The target is a winged helix-turn-helix domain-containing protein from Serratia, and the sequence here may be just one domain of it. Its site is formed mostly by β-strands, with a neighbouring loop and part of a helix.

Target sequence: MKEITYGYLLGDDIKVDIGLGAITKMYFSRRLNYYTAEAIFIGDTAMQLLVYLLERAEHKVVTYSDILHDVWDQRDLVSSYKRLNQVISELRDKLEYVGLPSDFIITIRGQGYQINRTQAIKCLYSKLVVSGEDESTTHAL

Starting 64-residue minibinder: MRFRVRAGDEVFEVRRDDGDEPSPEDIEEAYREVRKEARNISPRLFALILSFLRHLLRRLRRRR

Predicted complex (target, then binder):
Amino acid sequence: MKEITYGYLLGDDIKVDIGLGAITKMYFSRRLNYYTAEAIFIGDTAMQLLVYLLERAEHKVVTYSDILHDVWDQRDLVSSYKRLNQVISELRDKLEYVGLPSDFIITIRGQGYQINRTQAIKCLYSKLVVSGEDESTTHAL
Amino acid sequence: MRFRVRAGDEVFEVRRDDGDEPSPEDIEEAYREVRKEARNISPRLFALILSFLRHLLRRLRRRR
């Protein structure tokens, strides 16, 4: 059985869904029997950058050079510090919208970026789907 | 159970009687309601609703 990472859970209530290009803030009130989700969509490059940082930058600084190489150059995109800064700014805005702290992505001047360890980060896995049928929407954890 | 999914200006909401925690059966009924409305909502909202219901179902199955 092959597992595929489809997203990340940040803390208990923010879901990053890679395939959907979405970041979703979830709220669960058992007392009110009320369950909500508020989602925003982000672009493909922004999602790739976010995933890159979540995978590599929790415990260390990820350098500008490595980011430009792995997120832009390896994908045949035009890279520059200006483009990286623009995407980081967009990403910060989107993350703040869903309620992450303003310092979730930390700039280490002259070096790169790091993820603030104040949130628990859990990978979300799914089983390999044999067919793309929408009727099979339930997956084992 | 009452659940609500918002994406920008689009919102989808299902209401049921208050008083009971949702069961897996309640989630399955919500799936059916969403599928009945699939033509009336954007494909992206539909996918988000299904993703949210799947997450909620996993959360309920973990509770013991």
């Amino acid at each position: 059985m092959k597992e595929i990472t489809y997203g990340y859970l940040l803390g208990d209530d923010i879901k990053v869904d890679i395939g959907l290009g979405a970041i979703t803030k979830m709220y669960f009130s058992r007392r009110l029997n009320y369950y909500t989700a508020e989602a925003i969509f982000i672009g493909d490059t922004a999602m790739q950058l976010l995933v890159y940082l979540l995978e590599r930058a929790e415990h260390k600084v990820v350098t500008y050079s490595d980011i430009l190489h792995d997120v832009w150059d390896q994908r045949d995109l035009v890279s520059s510090y200006k483009r990286l800064n623009q995407v980081i700014s967009e990403l910060r805005d989107k993350l703040e919208y869903v309620g992450l702290p303003s310092d979730f992505i930390i700039t280490i001047r002259g070096q790169g970026y790091q993820i603030n360890r104040t949130q628990a980060i859990k990978c979300l896995y799914s089983k390999l789907v044999v067919s793309g049928e929408d009727e099979s929407t339930t997956h084992a954890l | 159970m009452r659940f609500r999914v918002r994406a920008g200006d689009e919102v989808f909401e299902v209401r049921r009687d208050d008083g009971d925690e949702p069961s897996p059966e309640d989630i399955e009924e919500a799936y059916r309601e969403v599928r009945k409305e699939a033509r009336n909502i954007s494909p992206r909202l539909f996918a988000l609703i299904l993703s949210f219901l799947r997450h909620l179902l996993r959360r309920l199955r973990r509770r013991r």

The binder's first strand pairs with target residues Asn33 to Ala39 through backbone hydrogen bonds, while its second helix lies across target Met26, Phe28, Tyr35 and Phe41. All structures and binding outcomes here are predictions, with no experimental measurements behind them. Each candidate is built from and compared with the incumbent, the best design so far, and its substitutions carry forward only if it takes over.

## Candidate 1

R4Y+E21A alters strand residue Arg4, which rests on target Thr36, and loop residue Glu21, which forms a salt bridge with target Arg30. Predicted affinity is about unchanged, and the starting design stays. Tyr4 keeps the strand's backbone hydrogen bonds and the Thr36 contact. The salt bridge disappears, suggesting it is dispensable.

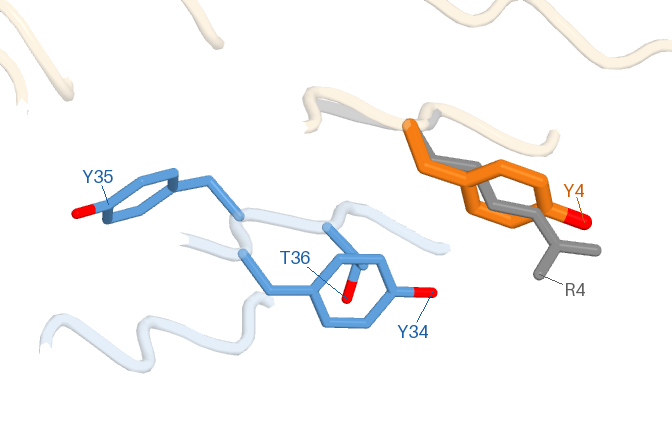
R4Y beside target Tyr34, Tyr35 and Thr36, with the old side chain gray, the new one orange and target residues blue. The close-ups each come from a single predicted structure, whose polar contacts are dashed; the text follows the consensus of the predictions, so the two can differ.

## Candidate 2

In G19R+L48E+R54P, loop residue Gly19 grazes target Asn33, helix residue Leu48 packs against target Ala39, and Arg54 has no stable partner. This candidate is far less likely to bind, by the model, which cannot place it reliably. A charge on a nonpolar patch and a helix-breaking proline are both plausible causes.

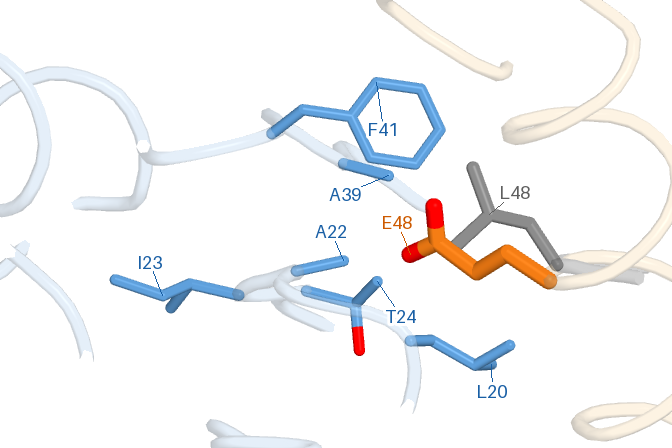
L48E with target Leu20, Ala22, Thr24, Ala39 and Phe41.

## Candidate 3

E21V+L48Y replaces the binder's partners for target Arg30 and Ala39. Predicted affinity decreases sharply, and no dependable binding arrangement emerges. Since an earlier candidate tolerates losing the salt bridge, suspicion falls on Tyr48, whose ring may be too large for this spot.

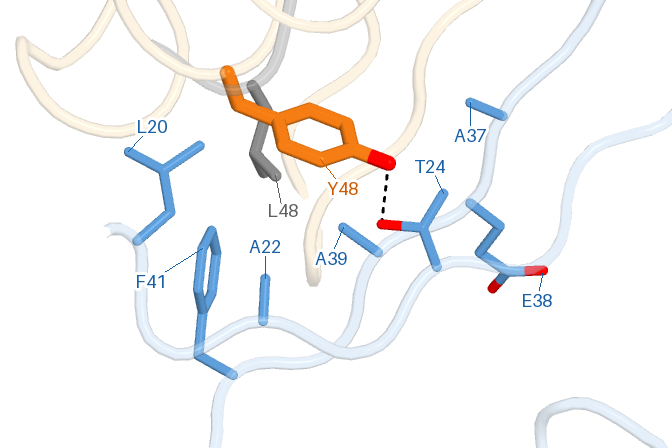
L48Y with target Leu20, Ala22, Thr24, Ala39 and Phe41.

## Candidate 4

R2Q+V5I+R44K changes strand residues Arg2 and Val5, which touch target Tyr34 and Ala37, and helix residue Arg44, which lies on target Phe41 and hydrogen-bonds to the target's Leu20 backbone. The combination is expected to hurt. The strand contacts survive, but Lys44 keeps only Phe41. Lysine lacks arginine's reach and multiple donors, so the missing hydrogen bond may be the cost.

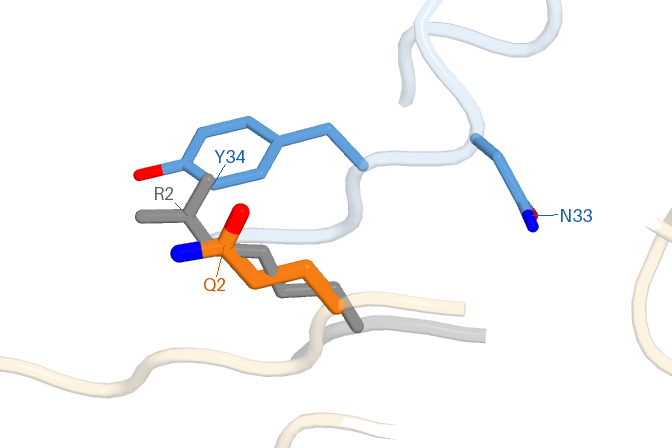
R2Q next to target Asn33 and Tyr34.

## Candidate 5

A7Q+L50Y+H55P involves strand residue Ala7, against target Phe41, and two helix residues: Leu50, with no lasting contact, and His55, against target Leu9 and Met26. The model finds binding much less likely and settles on no clear placement. Proline probably disrupts the contacting helix, though the other substitutions may contribute.

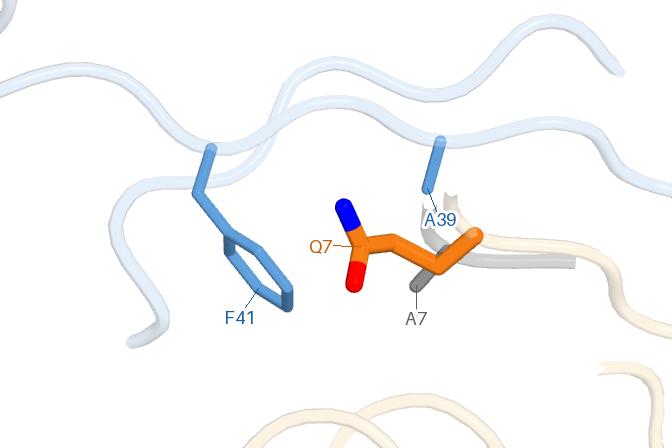
A7Q near target Ala39 and Phe41.

## Candidate 6

D20Q+F52M alters loop residue Asp20, hydrogen-bonded to target Asn33, and helix residue Phe52, which spans target Met26, Phe28, Tyr35, Thr36 and Ala37. Predicted affinity decreases. Gln20 retains the bond, while Met52 gives up Tyr35 and Thr36. A flexible, unbranched chain may fit this surface less snugly.

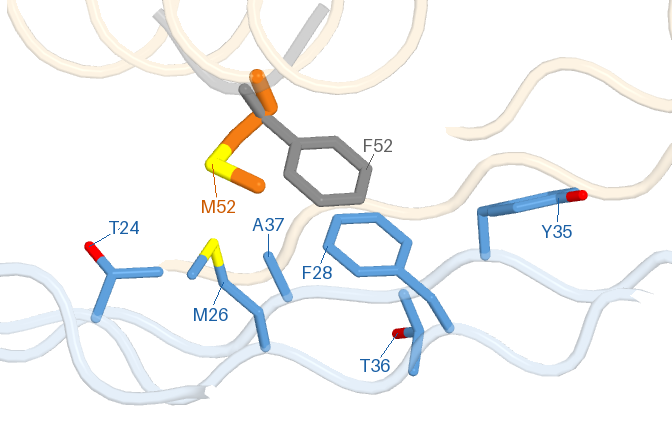
F52M among target Thr24, Met26, Phe28, Tyr35, Thr36 and Ala37.

## Candidate 7

P22L+A47G+L48V changes loop residue Pro22, on target Tyr35, and helix residues Ala47, barely reaching target Leu20, and Leu48, on target Ala39. The set is expected to help greatly and becomes the incumbent. Leu22 stays on Tyr35 and adds a backbone hydrogen bond to target Asn33, perhaps because it has the amide hydrogen that proline lacks. Val48 touches both Ala39 and Phe41 of the target. Smaller residues at 47 and 48 may seat the helix better, but no substitution can be credited individually.

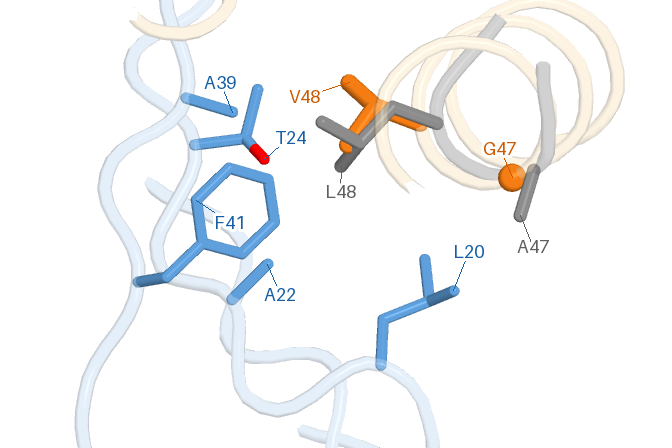
L48V and A47G facing target Leu20, Ala22, Thr24, Ala39 and Phe41.

## Candidate 8

R6D+Y31N replaces strand residue Arg6, which lies against target Glu38, and first-helix residue Tyr31, which touches target Leu141. Binding becomes less likely, by the model. Asp6 preserves the backbone pairing but puts a negative charge beside Glu38, and Asn31 has no steady contact. Repulsion and lost packing could both matter.

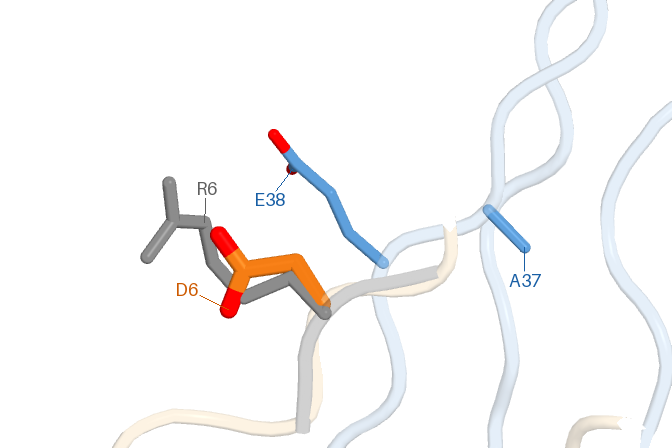
R6D alongside target Ala37 and Glu38.

## Candidate 9

R4L+A7M+F52I alters Arg4 in the paired strand, Ala7 by target Phe41, and Phe52 with its broad footprint around target Met26. Predicted affinity holds roughly level, so the incumbent remains. Leu4 maintains the pairing, Met7 adds target Ala39, and Ile52 touches only target Thr24. An aromatic ring at 52 seems unnecessary, although gains may offset losses.

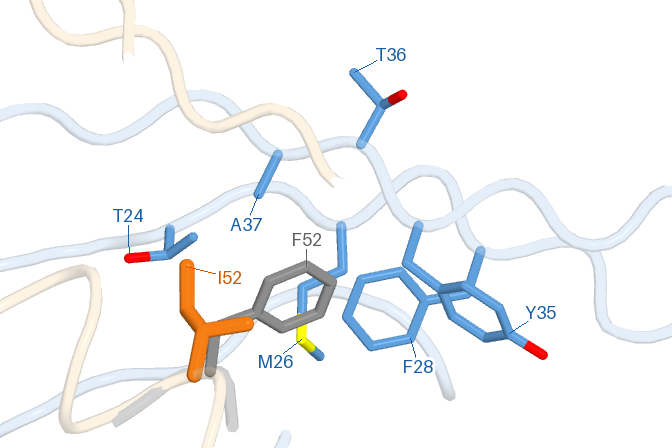
F52I with target Thr24, Met26, Phe28, Tyr35, Thr36 and Ala37.

## Candidate 10

In E21K+L56F+R59K, Glu21 pairs with target Arg30, helix residue Leu56 sits on target Phe28 and Tyr35, and Arg59 also leans on that phenylalanine. These substitutions are expected to hurt badly. Phe56 keeps only Tyr35, neither lysine finds a stable partner, and binder Ser51 loses hydrogen bonds to target Lys15 and Asp17. A likely explanation is that the helix loses its hold around Phe28.

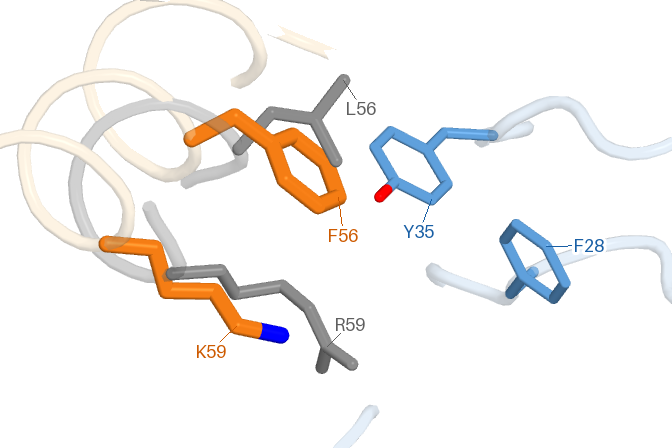
L56F and R59K by target Phe28 and Tyr35.

## Candidate 11

F3M+R54F+L56E changes Phe3 and Arg54, which only brush target Tyr35 and Tyr6, along with Leu56 on target Phe28 and Tyr35. A large decrease in predicted affinity follows. Phe54 reaches target Ala140, but Glu56 loses Phe28, and binder Leu22 loses its bond to target Asn33. A carboxylate probably suits this aromatic patch poorly.

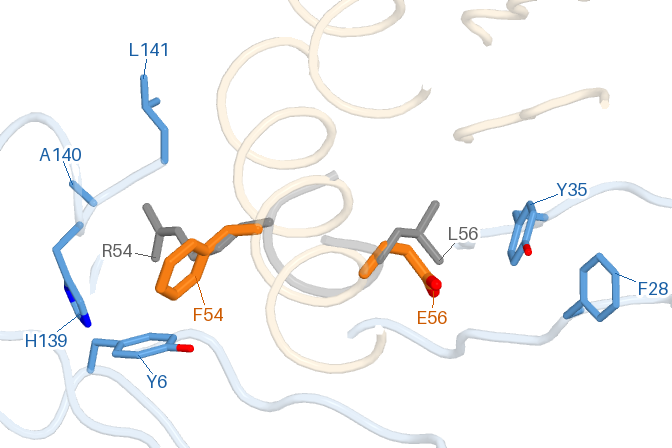
R54F and L56E with target Tyr6, Phe28, Tyr35 and Ala140.

## Candidate 12

E21T+L56W again replaces the partner of target Arg30 and the leucine on target Phe28 and Tyr35. The candidate is less likely to bind, by the model. The binder shifts, and Trp56 meets target Tyr27 and Tyr35, leaving Phe28. Binder residues 2 and 22 both lose backbone bonds to target Asn33, suggesting that the bulky ring displaces the interface.

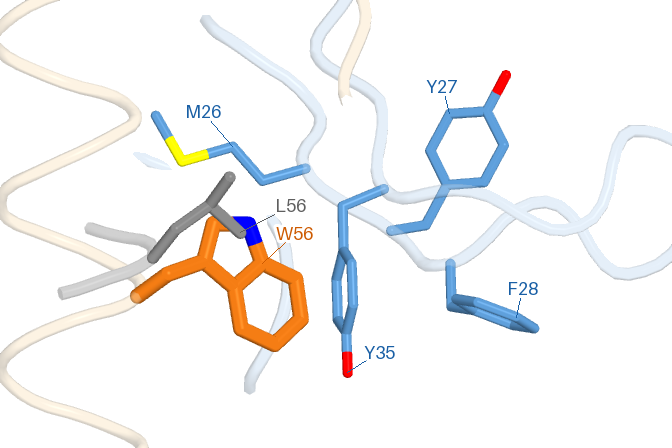
L56W near target Met26, Tyr27, Phe28 and Tyr35.

## Candidate 13

F52L+R59M alters Phe52, spread from target Met26 to Ala37, and Arg59, on target Phe28. Predicted affinity increases, making this the incumbent. Leu52 packs against target Thr24 and Met26, while Met59 keeps Phe28 and gains a backbone hydrogen bond with target Arg30. Leucine may fit more comfortably despite its smaller footprint, and methionine removes a positive charge near that arginine. Their separate effects are unknown.

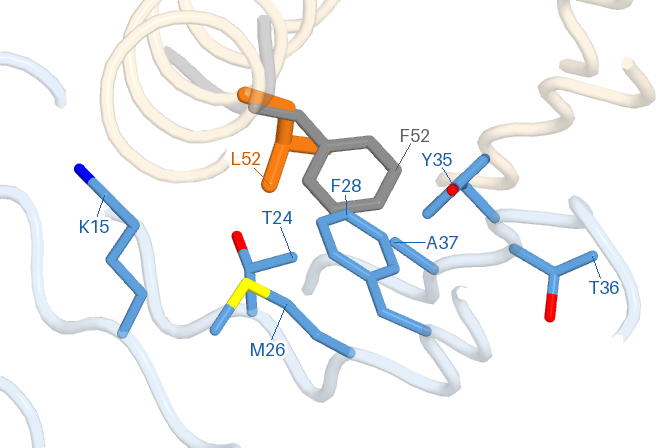
F52L amid target Thr24, Met26, Phe28, Tyr35 and Ala37.

## Candidate 14

D20T+E21K+R35F changes Asp20 and Glu21, both now only skimming the target near Asn33, and first-helix residue Arg35, which has no steady contact. The trio is expected to hurt. Thr20 gains a backbone bond to target Asn33, but binder His55 leaves target Phe28 and Met59 loses its hydrogen bond. Any effect on that helix is probably indirect.

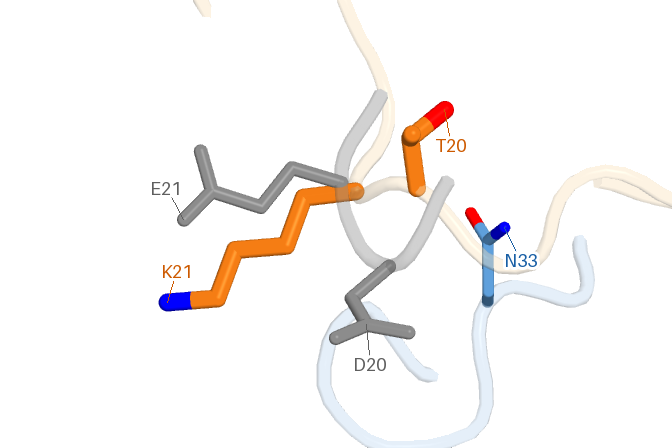
D20T and E21K near target Asn33.

## Candidate 15

R2V+M59E replaces Arg2, on target Tyr34, and Met59, which engages target Phe28 and Arg30. Predicted affinity barely moves, and the incumbent stands. Val2 preserves the strand contacts, whereas Glu59 makes no lasting ones. Unless valine compensates, the contacts of Met59 appear optional.

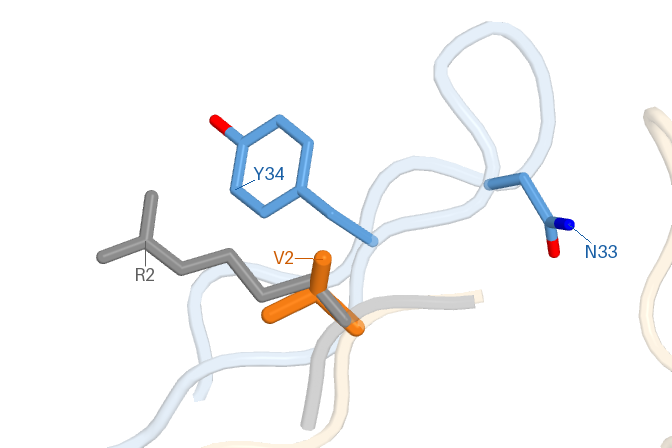
R2V beside target Asn33 and Tyr34.

## Candidate 16

L52W+L60F enlarges helix residues Leu52, on target Thr24 and Met26, and Leu60, which grazes target Arg30. By the model, this candidate is less likely to bind. Trp52 covers a wide area and hydrogen-bonds to the target's Tyr35 backbone, and Phe60 reaches target Arg30 and Tyr35. However, binder His55 and Leu56 both lose target Phe28, so the added bulk may prop the helix away.

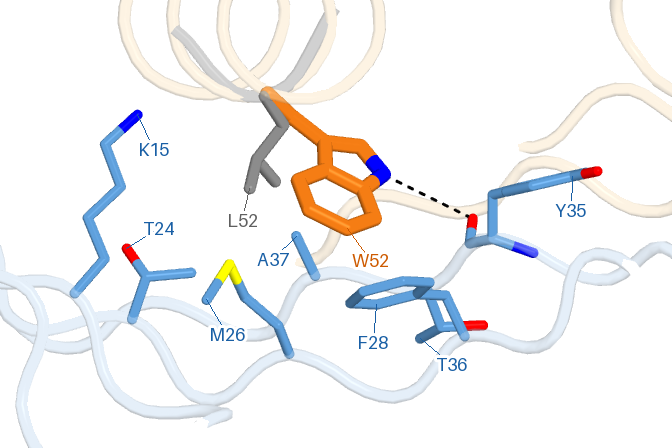
L52W among target Thr24, Met26, Phe28, Tyr35, Thr36 and Ala37.

## Candidate 17

D26S+L56I alters first-helix residue Asp26, marginally in touch with target Asn33, and Leu56, on target Phe28 and Tyr35. Predicted affinity decreases. Ile56 keeps both partners, yet binder His55 loses Phe28 and Met59 its hydrogen bond. Isoleucine's branching close to the backbone may unsettle the helix, though a role for Ser26 cannot be excluded.

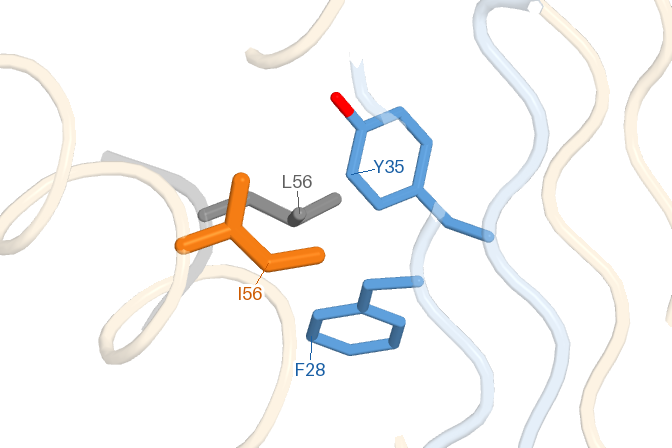
L56I against target Phe28 and Tyr35.

## Candidate 18

R4W+G19K changes Arg4, paired with target Tyr35 and Ala37, and Gly19, which brushes target Asn33. It is expected neither to help nor to hurt appreciably, and is not adopted. Trp4 adds packing on target Thr36, and Lys19 a backbone bond to Asn33. Position 4 seems to matter chiefly for its backbone.

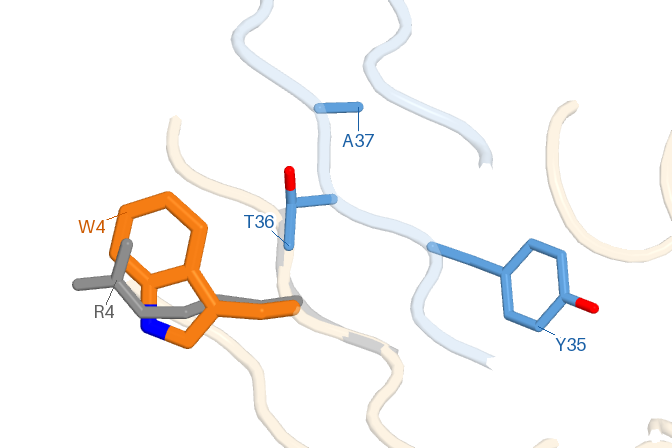
R4W with target Tyr35, Thr36 and Ala37.

## What the target favors

The best design is candidate 13, which carries P22L+A47G+L48V+F52L+R59M and is predicted to bind far better than the starting design.

Final sequence: MRFRVRAGDEVFEVRRDDGDELSPEDIEEAYREVRKEARNISPRLFGVILSLLRHLLRMLRRRR

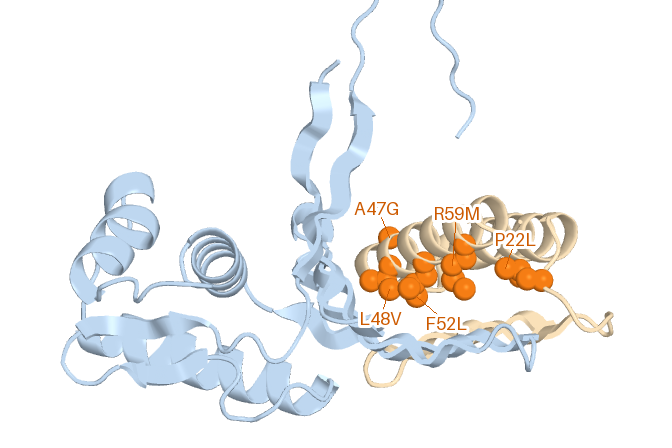
The final complex, with the target pale blue, the binder pale orange and side chains that differ from the start as orange spheres.

The predictions favor a strand whose positions 2, 4 and 6 pair with the target's backbone from Asn33 to Ala39. Positions 2 and 4 accept varied side chains, while position 6 appears better suited to arginine, which forms a salt bridge with target Glu38 in the final model, than to an acid. In the loop, the favored Leu22 offers both a backbone bond to target Asn33 and packing on target Tyr35.

Along the helix, the model prefers modest aliphatic side chains: valine at 48, next to Gly47, for target Ala39 and Phe41; leucine at 52 for target Thr24 and Met26; and leucine at 56 for target Phe28 and Tyr35. Arg44 on target Phe41, Ser51 bonded to target Lys15 and Asp17, and His55 on target Met26 and Phe28 support this core, while position 59 looks more forgiving.

Designs are predicted to fare worse with proline in this helix, an acid or aromatic ring at 48 or 56, methionine or tryptophan at 52, or even isoleucine at 56. Because every candidate combines substitutions, these preferences remain inferences, but they point to a well-fitting helix mattering more than extra contacts.